# Recognition of a DUF1508 protein by a helical minibinder

A protein surface made of nonpolar side chains, backbone polar groups and scattered charges poses a problem of matching. A partner must displace water from it while satisfying, or avoiding, whatever polar groups it covers. The site here was of that kind, spread over strands, loops and a helix of a DUF1508 domain-containing protein from Methylobacterium. The partner was a 93-residue minibinder. All structures and binding effects came from calculation, not from experiment.

Target sequence: MRFDISEDSSGLWFWTLIDDRSGAVICSPVRFRTQVQAYADIAAFKASVSGAGILVGPTPRRGGSGGPSGQLGLL

Starting binder: SDEEDEIEILAEFPGSSSRNLREGIREVKDELGEDAEELEKLLDKVMRADNKYLRYYLKRAVYVIIKLAKKGKKEKARRLLRKAKRIVRRVLS

Folding the sequences together gives this model.
Amino acid sequence: MRFDISEDSSGLWFWTLIDDRSGAVICSPVRFRTQVQAYADIAAFKASVSGAGILVGPTPRRGGSGGPSGQLGLL
Amino acid sequence: SDEEDEIEILAEFPGSSSRNLREGIREVKDELGEDAEELEKLLDKVMRADNKYLRYYLKRAVYVIIKLAKKGKKEKARRLLRKAKRIVRRVLS
């Protein structure tokens, strides 16, 4: 599964969760004014799904070459 | 703006239990009418589904719907309900 961030025709931002196997699409429940806000919501959603506080050391294996996708490095 | 309200509401989501969300839905029955019963049924259906992403999506969406209804933004709440129904149907089909 992967997250995708997009801008709609009104200039508002949203994310979608794409499952390659099922094609199921879940998207953010609200639209955001900036890309950074949508990115922050992905992190909040992932934390909720993984049980809040299980995000200790999210990408130690790939920190040198390819960092974790979908993680907020801003903030 | 209306977008900023929704963003702030979603950011304040405290990870509510389905029981607390059901109570919240009942608190806005006067605002939402029959849509409140529909929302409660939708929540019950999804909480029984074996899809954690859908369960957490809907819990967050329900929280926003409740808060929008409490702010008098009924049409925005109904629009989000229609979106949530479409997503649930697509994922569970």

At the start, binder helix 1 lay along the target loop around Pro29, Val30 and Phe32. Helix 4 faced the target helix bearing Asp41, Phe45 and Val49, and helix 5 reached the strand at Val25 and Ile26. Each mutant was built from and compared with the incumbent, the best design up to that point. The changes named are always in the binder.

## Ile7Glu+Ile87Glu

Ile7Glu+Ile87Glu came out far behind in the prediction. Ile7, in helix 1, had rested against target Phe32 and Gln37, and Ile87, in helix 5, against target Ile26. With both changed, no reliable complex could be modelled. Carboxylates are costly to dehydrate against nonpolar groups, a plausible cause, though the damage could not be apportioned between the two positions.

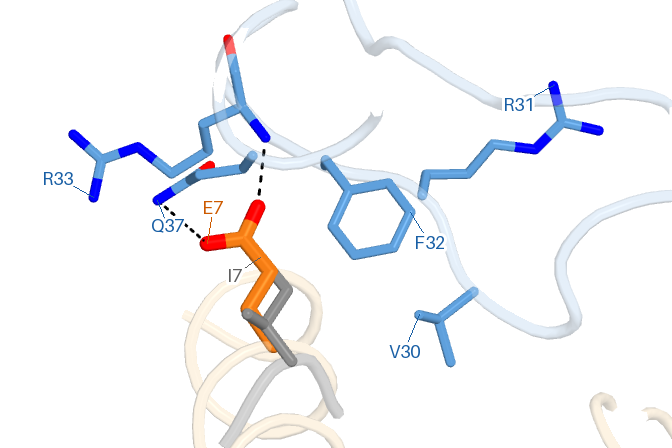
Ile7Glu near target Phe32 and Gln37, with the old side chain in gray, the new one in orange and target residues in blue. In every panel, a dashed line is a polar contact in that particular model; the discussion ignores those that don't recur across predictions.

## Arg60Met

Arg60Met was predicted to be strongly deleterious. Arg60, in helix 4, had formed a salt bridge with target Asp41 while lying against Phe45, and the mutant had no well-defined binding mode. Methionine keeps a long, flexible chain but has no charge, so nonpolar contact alone was apparently insufficient here.

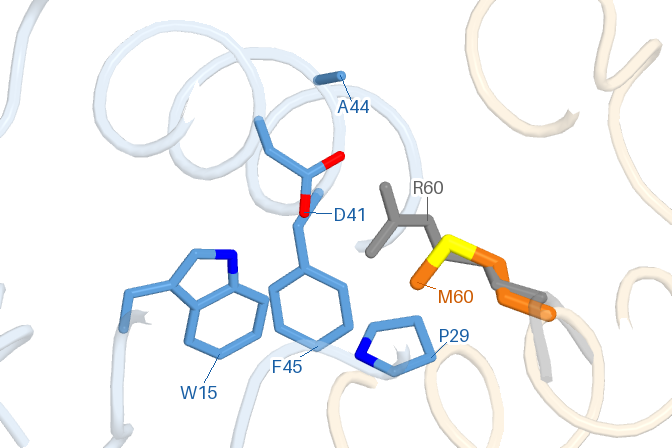
Arg60Met laid onto the earlier design's pose, beside target Asp41, Ala44 and Phe45.

## Ile7Ala+Lys83Arg

The pair Ile7Ala+Lys83Arg came out ahead in the prediction and became the incumbent. Ala7 still touched target Phe32 but no longer reached Gln37. In helix 5, Lys83 had donated a hydrogen bond to the backbone of target Ser28; Arg83 bonded to that of Pro29 instead, remaining near the like charge of Arg31. Binder Tyr57 gained target Cys27, while Leu10 lost Val30 and Leu80 lost Pro29. The binder may have settled more favorably on the loop, but neither change could be credited alone.

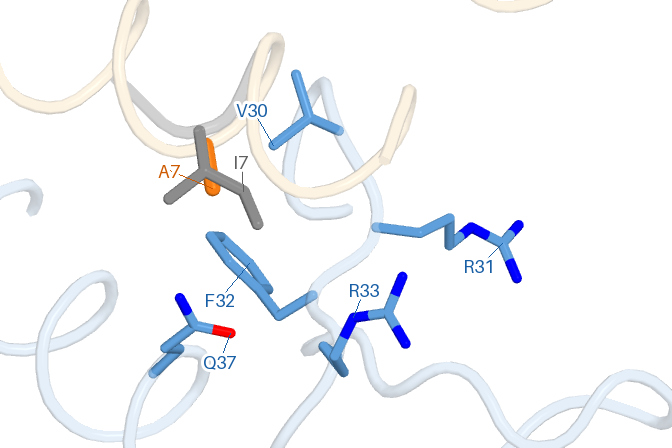
Ile7Ala beside the target loop at Val30, Arg31, Phe32 and Arg33.

## Leu10Glu+Arg60Asn

Leu10Glu+Arg60Asn fell far behind in the prediction. Leu10, in helix 1, had covered target Pro29, and Arg60 had engaged Asp41 and Phase-matched nonpolar surface on Phe45. The mutant could not be placed reliably on the target. Asparagine is too short and too neutral to imitate arginine, and losing that residue might have sufficed, so the cost of Glu10 remained unknown.

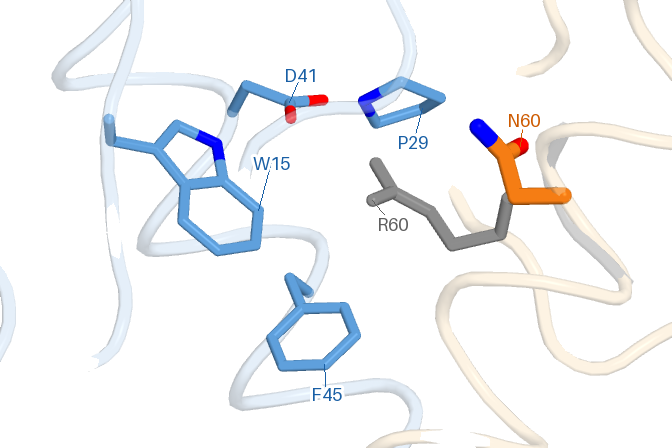
Arg60Asn laid onto the earlier design's pose, near target Asp41 and Phe45.

## Ile87Asp

On its own, Ile87Asp was predicted to be highly deleterious. Isoleucine had lain against target Ile26, whereas aspartate only grazed Val25 and Cys27. Binder Tyr57 traded Cys27 for Phe45, Leu10 regained Val30, and Arg90 bonded to the Val25 backbone. These adjustments evidently did not compensate for placing a short, charged side chain beside a nonpolar stretch of strand.

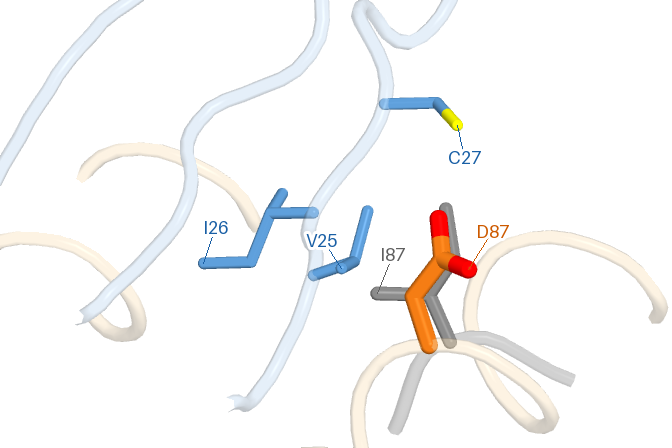
Ile87Asp beside target Val25, Ile26 and Cys27.

## Lys74Pro

Lys74Pro was neutral in the prediction and was not kept. Neither residue at this helix 5 position made lasting contact with the target. Proline often disrupts helices, but any such strain did not show in the predicted binding.

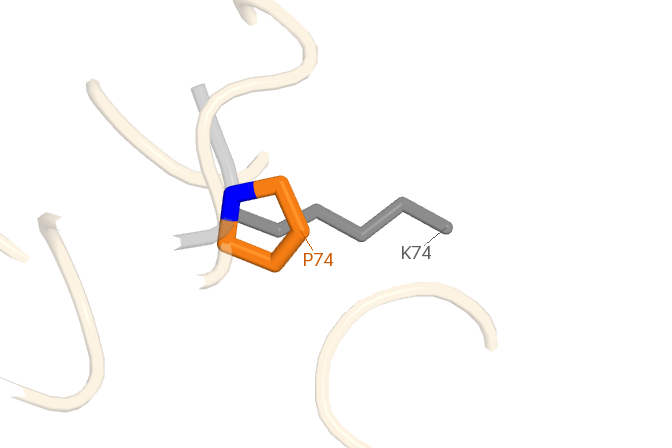
Lys74Pro, with no target residue close enough to be drawn.

## Arg60Gln

With Arg60Gln, the mutant came out far behind in the prediction. Glutamine kept neither the salt bridge to target Asp41 nor the contact with Phe45, and found no stable partner. The binder moved on the target, and its Tyr57 lost Cys27. A neutral amide can form hydrogen bonds, but it apparently could not replace a charge pair that helped fix the binder's position.

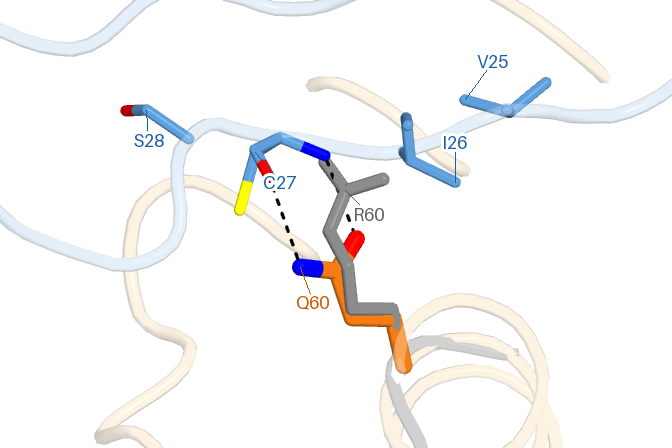
Arg60Gln, with the old binder laid onto the new pose, near target Val25, Ile26, Cys27 and Ser28.

## Arg60Ile

The prediction put Arg60Ile at a large disadvantage. Where arginine had spanned target Asp41 and Phe45, isoleucine left no dependable complex to inspect. A branched hydrocarbon might suit the aromatic ring, but it offers the carboxylate nothing. Like the other replacements at position 60, it lacked the positive charge, the simplest explanation for their shared outcome.

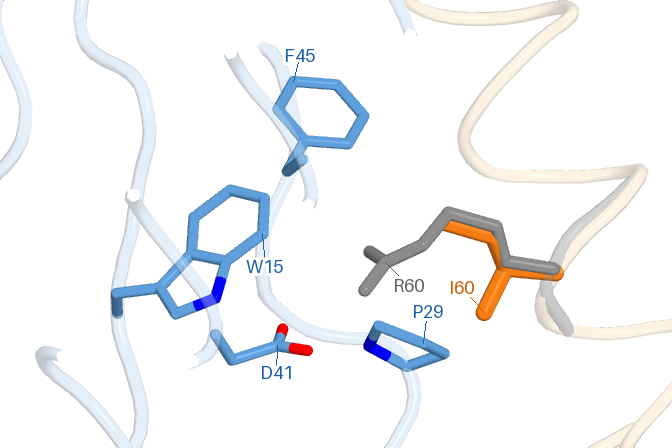
Arg60Ile laid onto the earlier design's pose, facing target Asp41 and Phe45.

## Leu10Val

Leu10Val was predicted to be deleterious. Leucine had reached target Pro29, whereas the shorter valine touched Val30 and Phe32 instead. Since both are nonpolar, the difference probably lay in shape: valine branches close to the backbone and may have fitted the loop less well. It is also less favorable in a helix.

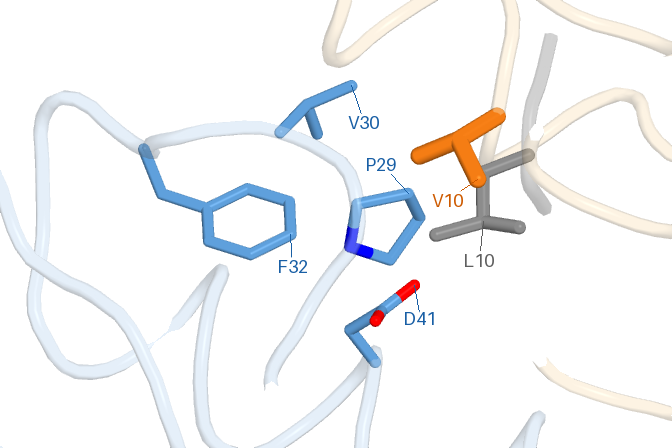
Leu10Val beside target Pro29, Val30 and Phe32.

## Tyr56Ile

Tyr56Ile was predicted to be beneficial and was carried forward. Tyr56, in helix 4, had lain across Phe45, Ser48, Val49 and Ala52 of the target helix. Isoleucine kept these contacts except Ala52 in this model, and binder Leu80 regained Pro29. The aromatic ring and its hydroxyl were dispensable, and a less bulky side chain may have let the helices sit together more comfortably.

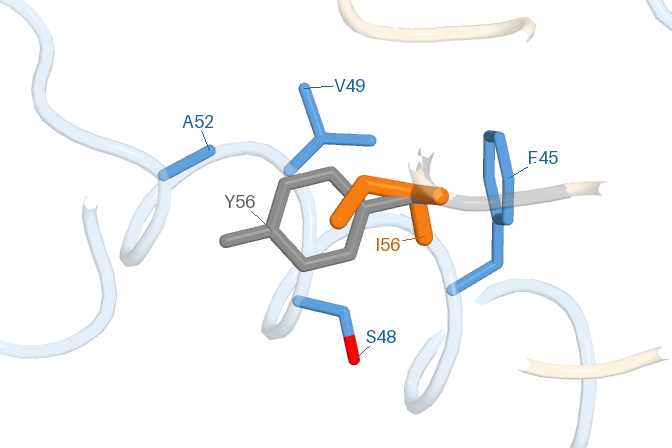
Tyr56Ile, with the old binder laid onto the new pose, against target Phe45, Ser48, Val49 and Ala52.

## Ile56Ala

Ile56Ala came out level with the incumbent in the prediction, so isoleucine stayed. Alanine still touched target Phe45, Ser48 and Val49, and binder Arg60 gained Ala44. That a methyl group served about as well suggested that the earlier gain came more from shedding tyrosine's bulk than from any special fit of isoleucine.

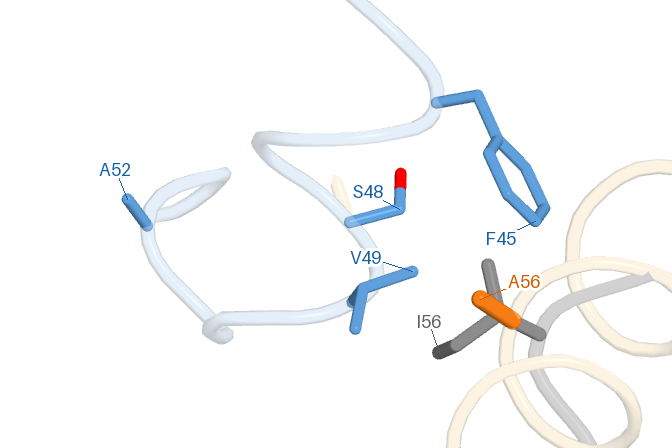
Ile56Ala against target Phe45, Ser48, Val49 and Ala52.

## Lys76Arg

Lys76Arg came out ahead in the prediction and joined the incumbent. Neither lysine nor arginine at this helix 5 position held any persistent contact with the target, and the charge was unchanged. The contacts did not explain the gain.

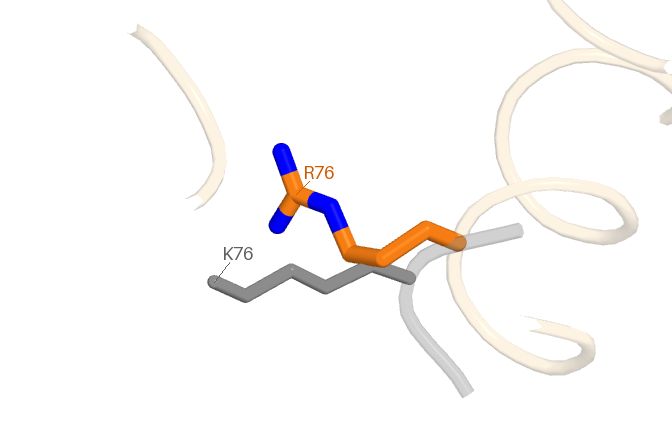
Lys76Arg, with no target residue near enough to appear.

## Tyr57Phe

Tyr57Phe made no appreciable difference to the prediction and was not retained. Tyr57, in helix 4, had touched target Ile26, Cys27 and Pro29, and phenylalanine kept Ile26 and Pro29. Binder Arg83 was also no longer close to target Arg31. The ring appeared to supply the useful contact, with little net contribution from the hydroxyl.

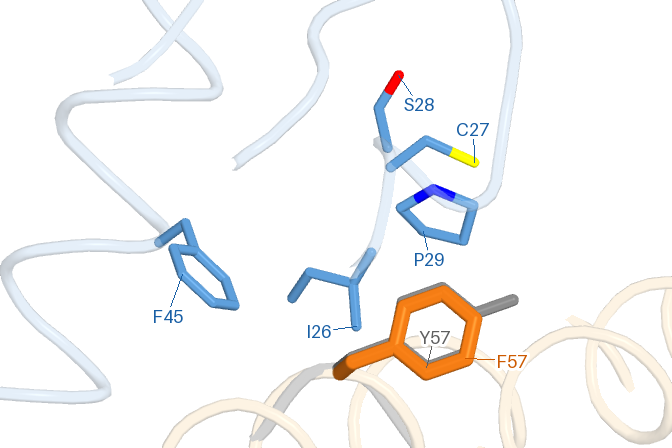
Tyr57Phe beside target Ile26, Cys27 and Pro29.

## Ile87Asp in the updated incumbent

Made in the incumbent that now carried Ile56 and Arg76, Ile87Asp was again predicted to be strongly deleterious. This time aspartate stayed against target Ile26, but the binder changed position. Its Val91 lost target Val25, while Arg90 gained a hydrogen bond to that residue's backbone. Proximity was seemingly not enough, since a carboxylate beside Ile26 gives up water without the hydrophobic return of isoleucine.

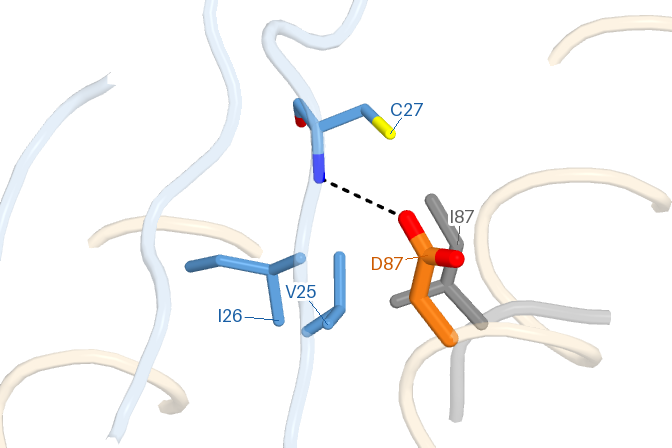
Ile87Asp in the updated incumbent, next to target Val25, Ile26 and Cys27.

## Leu80Ile+Ile87Asp

Leu80Ile+Ile87Asp came out behind in the prediction, though less severely than Ile87Asp alone. Either residue at position 80, in helix 5, only brushed target Pro29 and Val30. Asp87 touched Ile26 and formed a hydrogen bond to the Cys27 backbone. Binder Tyr57 also bonded to that backbone and gained Phe45, Leu10 gained Val30, and Val91 lost Val25. These rearrangements may have softened the penalty, but the faint contacts of Ile80 did not show how it contributed.

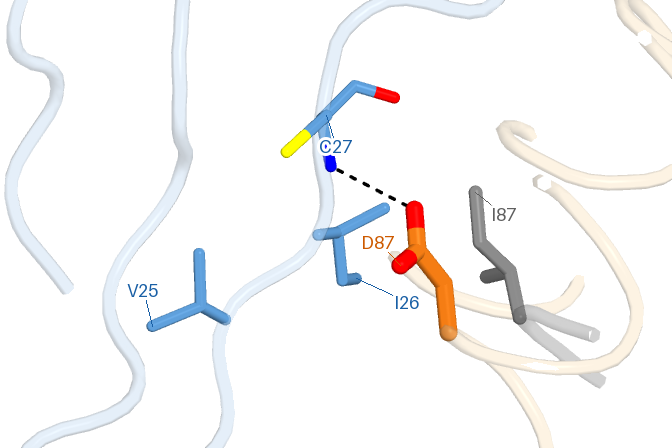
Ile87Asp, made together with Leu80Ile, at target Val25, Ile26 and Cys27.

## Leu10Tyr

The prediction placed Leu10Tyr behind the incumbent. Tyrosine kept leucine's contact with target Pro29, extended to Val30 and Phe32, and formed a hydrogen bond with Asp41. Elsewhere, binder Leu54 gained Ile26, Tyr57 gained Phe45 and Arg60 bonded to Ser48, while Ala7 lost Phe32. The richer set of contacts did not account for the decline. The ring may have crowded helix 1 against the loop or intruded on Arg60's partner; taken with valine, it suggested a space suited to leucine's size.

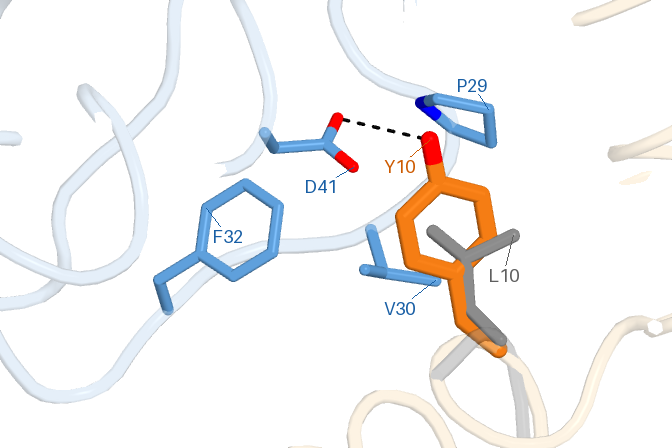
Leu10Tyr, with the old binder laid onto the new pose, among target Pro29, Val30, Phe32 and Asp41.

## Lys41Arg+Ile87Asp

A large deleterious effect was predicted for Lys41Arg+Ile87Asp. Binder position 41, in helix 3, stayed clear of lasting target contact with either residue. Asp87 exchanged the Ile26 contact for a hydrogen bond to the Cys27 backbone, and Arg90 bonded to the Val25 backbone. The outcome resembled that of Ile87Asp alone, so the aspartate was the likely cause, and its bond to Cys27 did not rescue it.

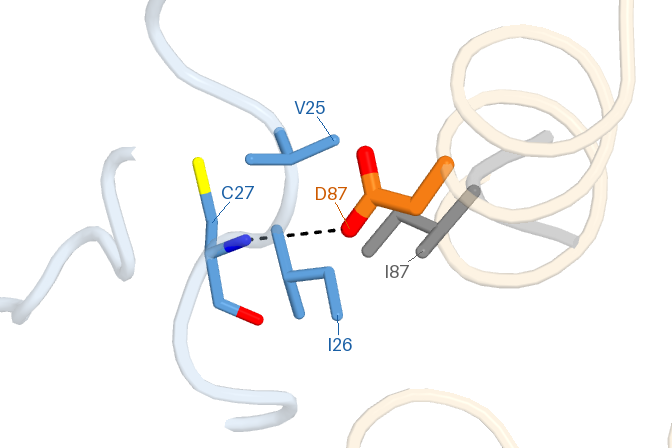
Ile87Asp, made together with Lys41Arg, alongside target Val25, Ile26 and Cys27.

## Glu3Lys+Arg90Asn

Glu3Lys+Arg90Asn was deleterious in the prediction. Glu3, in helix 1, had touched target Leu12, and Arg90, in helix 5, had bonded to the Ala24 backbone. Neither replacement maintained a target contact, although binder Leu10 gained Val30. Interactions at the rim therefore seemed to matter, but the two changes were not tested separately.

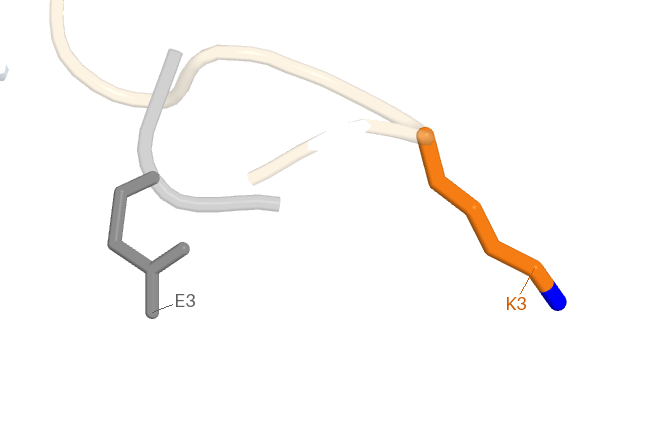
Glu3Lys, with the old binder laid onto the new pose and no target residue close enough to be drawn.

## The resulting design

The best design carried Ile7Ala+Tyr56Ile+Lys76Arg+Lys83Arg. It came out far ahead of the starting binder in the prediction, and its interface was modelled with confidence.

Final binder: SDEEDEAEILAEFPGSSSRNLREGIREVKDELGEDAEELEKLLDKVMRADNKYLRIYLKRAVYVIIKLAKKGKKERARRLLRRAKRIVRRVLS

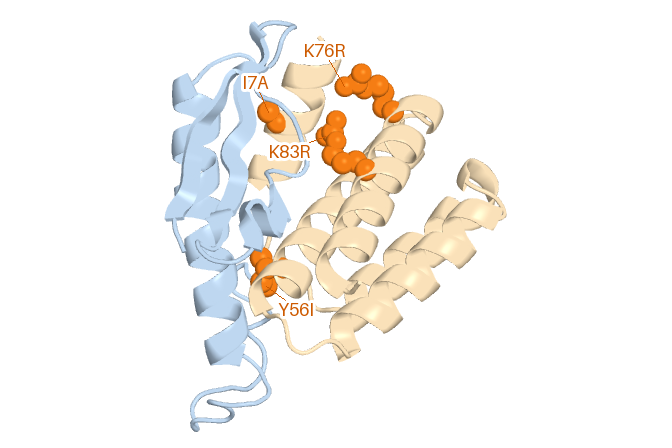
The whole final complex, with the target in pale blue, the binder in pale orange and side chains that differ from the start as orange spheres.

## What the site asked of a binder

The predictions most clearly favored two anchors. One was arginine at binder position 60, pairing with target Asp41 and lying against Phase-adjacent Phe45; every uncharged replacement fell far behind. The other was a nonpolar side chain at position 87, here isoleucine, against target Ile26. Every mutant with an acid there lost ground, even when it made a backbone hydrogen bond.

Between these anchors, the predictions favored fit over bulk. Leucine at position 10 suited target Pro29 better than valine or tyrosine. Position 56 preferred an aliphatic residue, isoleucine or alanine, against Phe45, Ser48 and Val49. Either tyrosine or phenylalanine at position 57 served against Ile26 and Pro29. Binder Tyr53 covered target Met1, Leu17, Phe45 and Val49 but was never varied.

At the rim, Ala7 and Arg83 were favored as a pair, and Glu3 and Arg90 were better kept than replaced together. Arg76 helped for reasons the contacts left open. The predictions argued against removing the charge opposite target Asp41, putting a carboxylate against the Val25 to Cys27 strand, and enlarging a side chain merely to add contacts.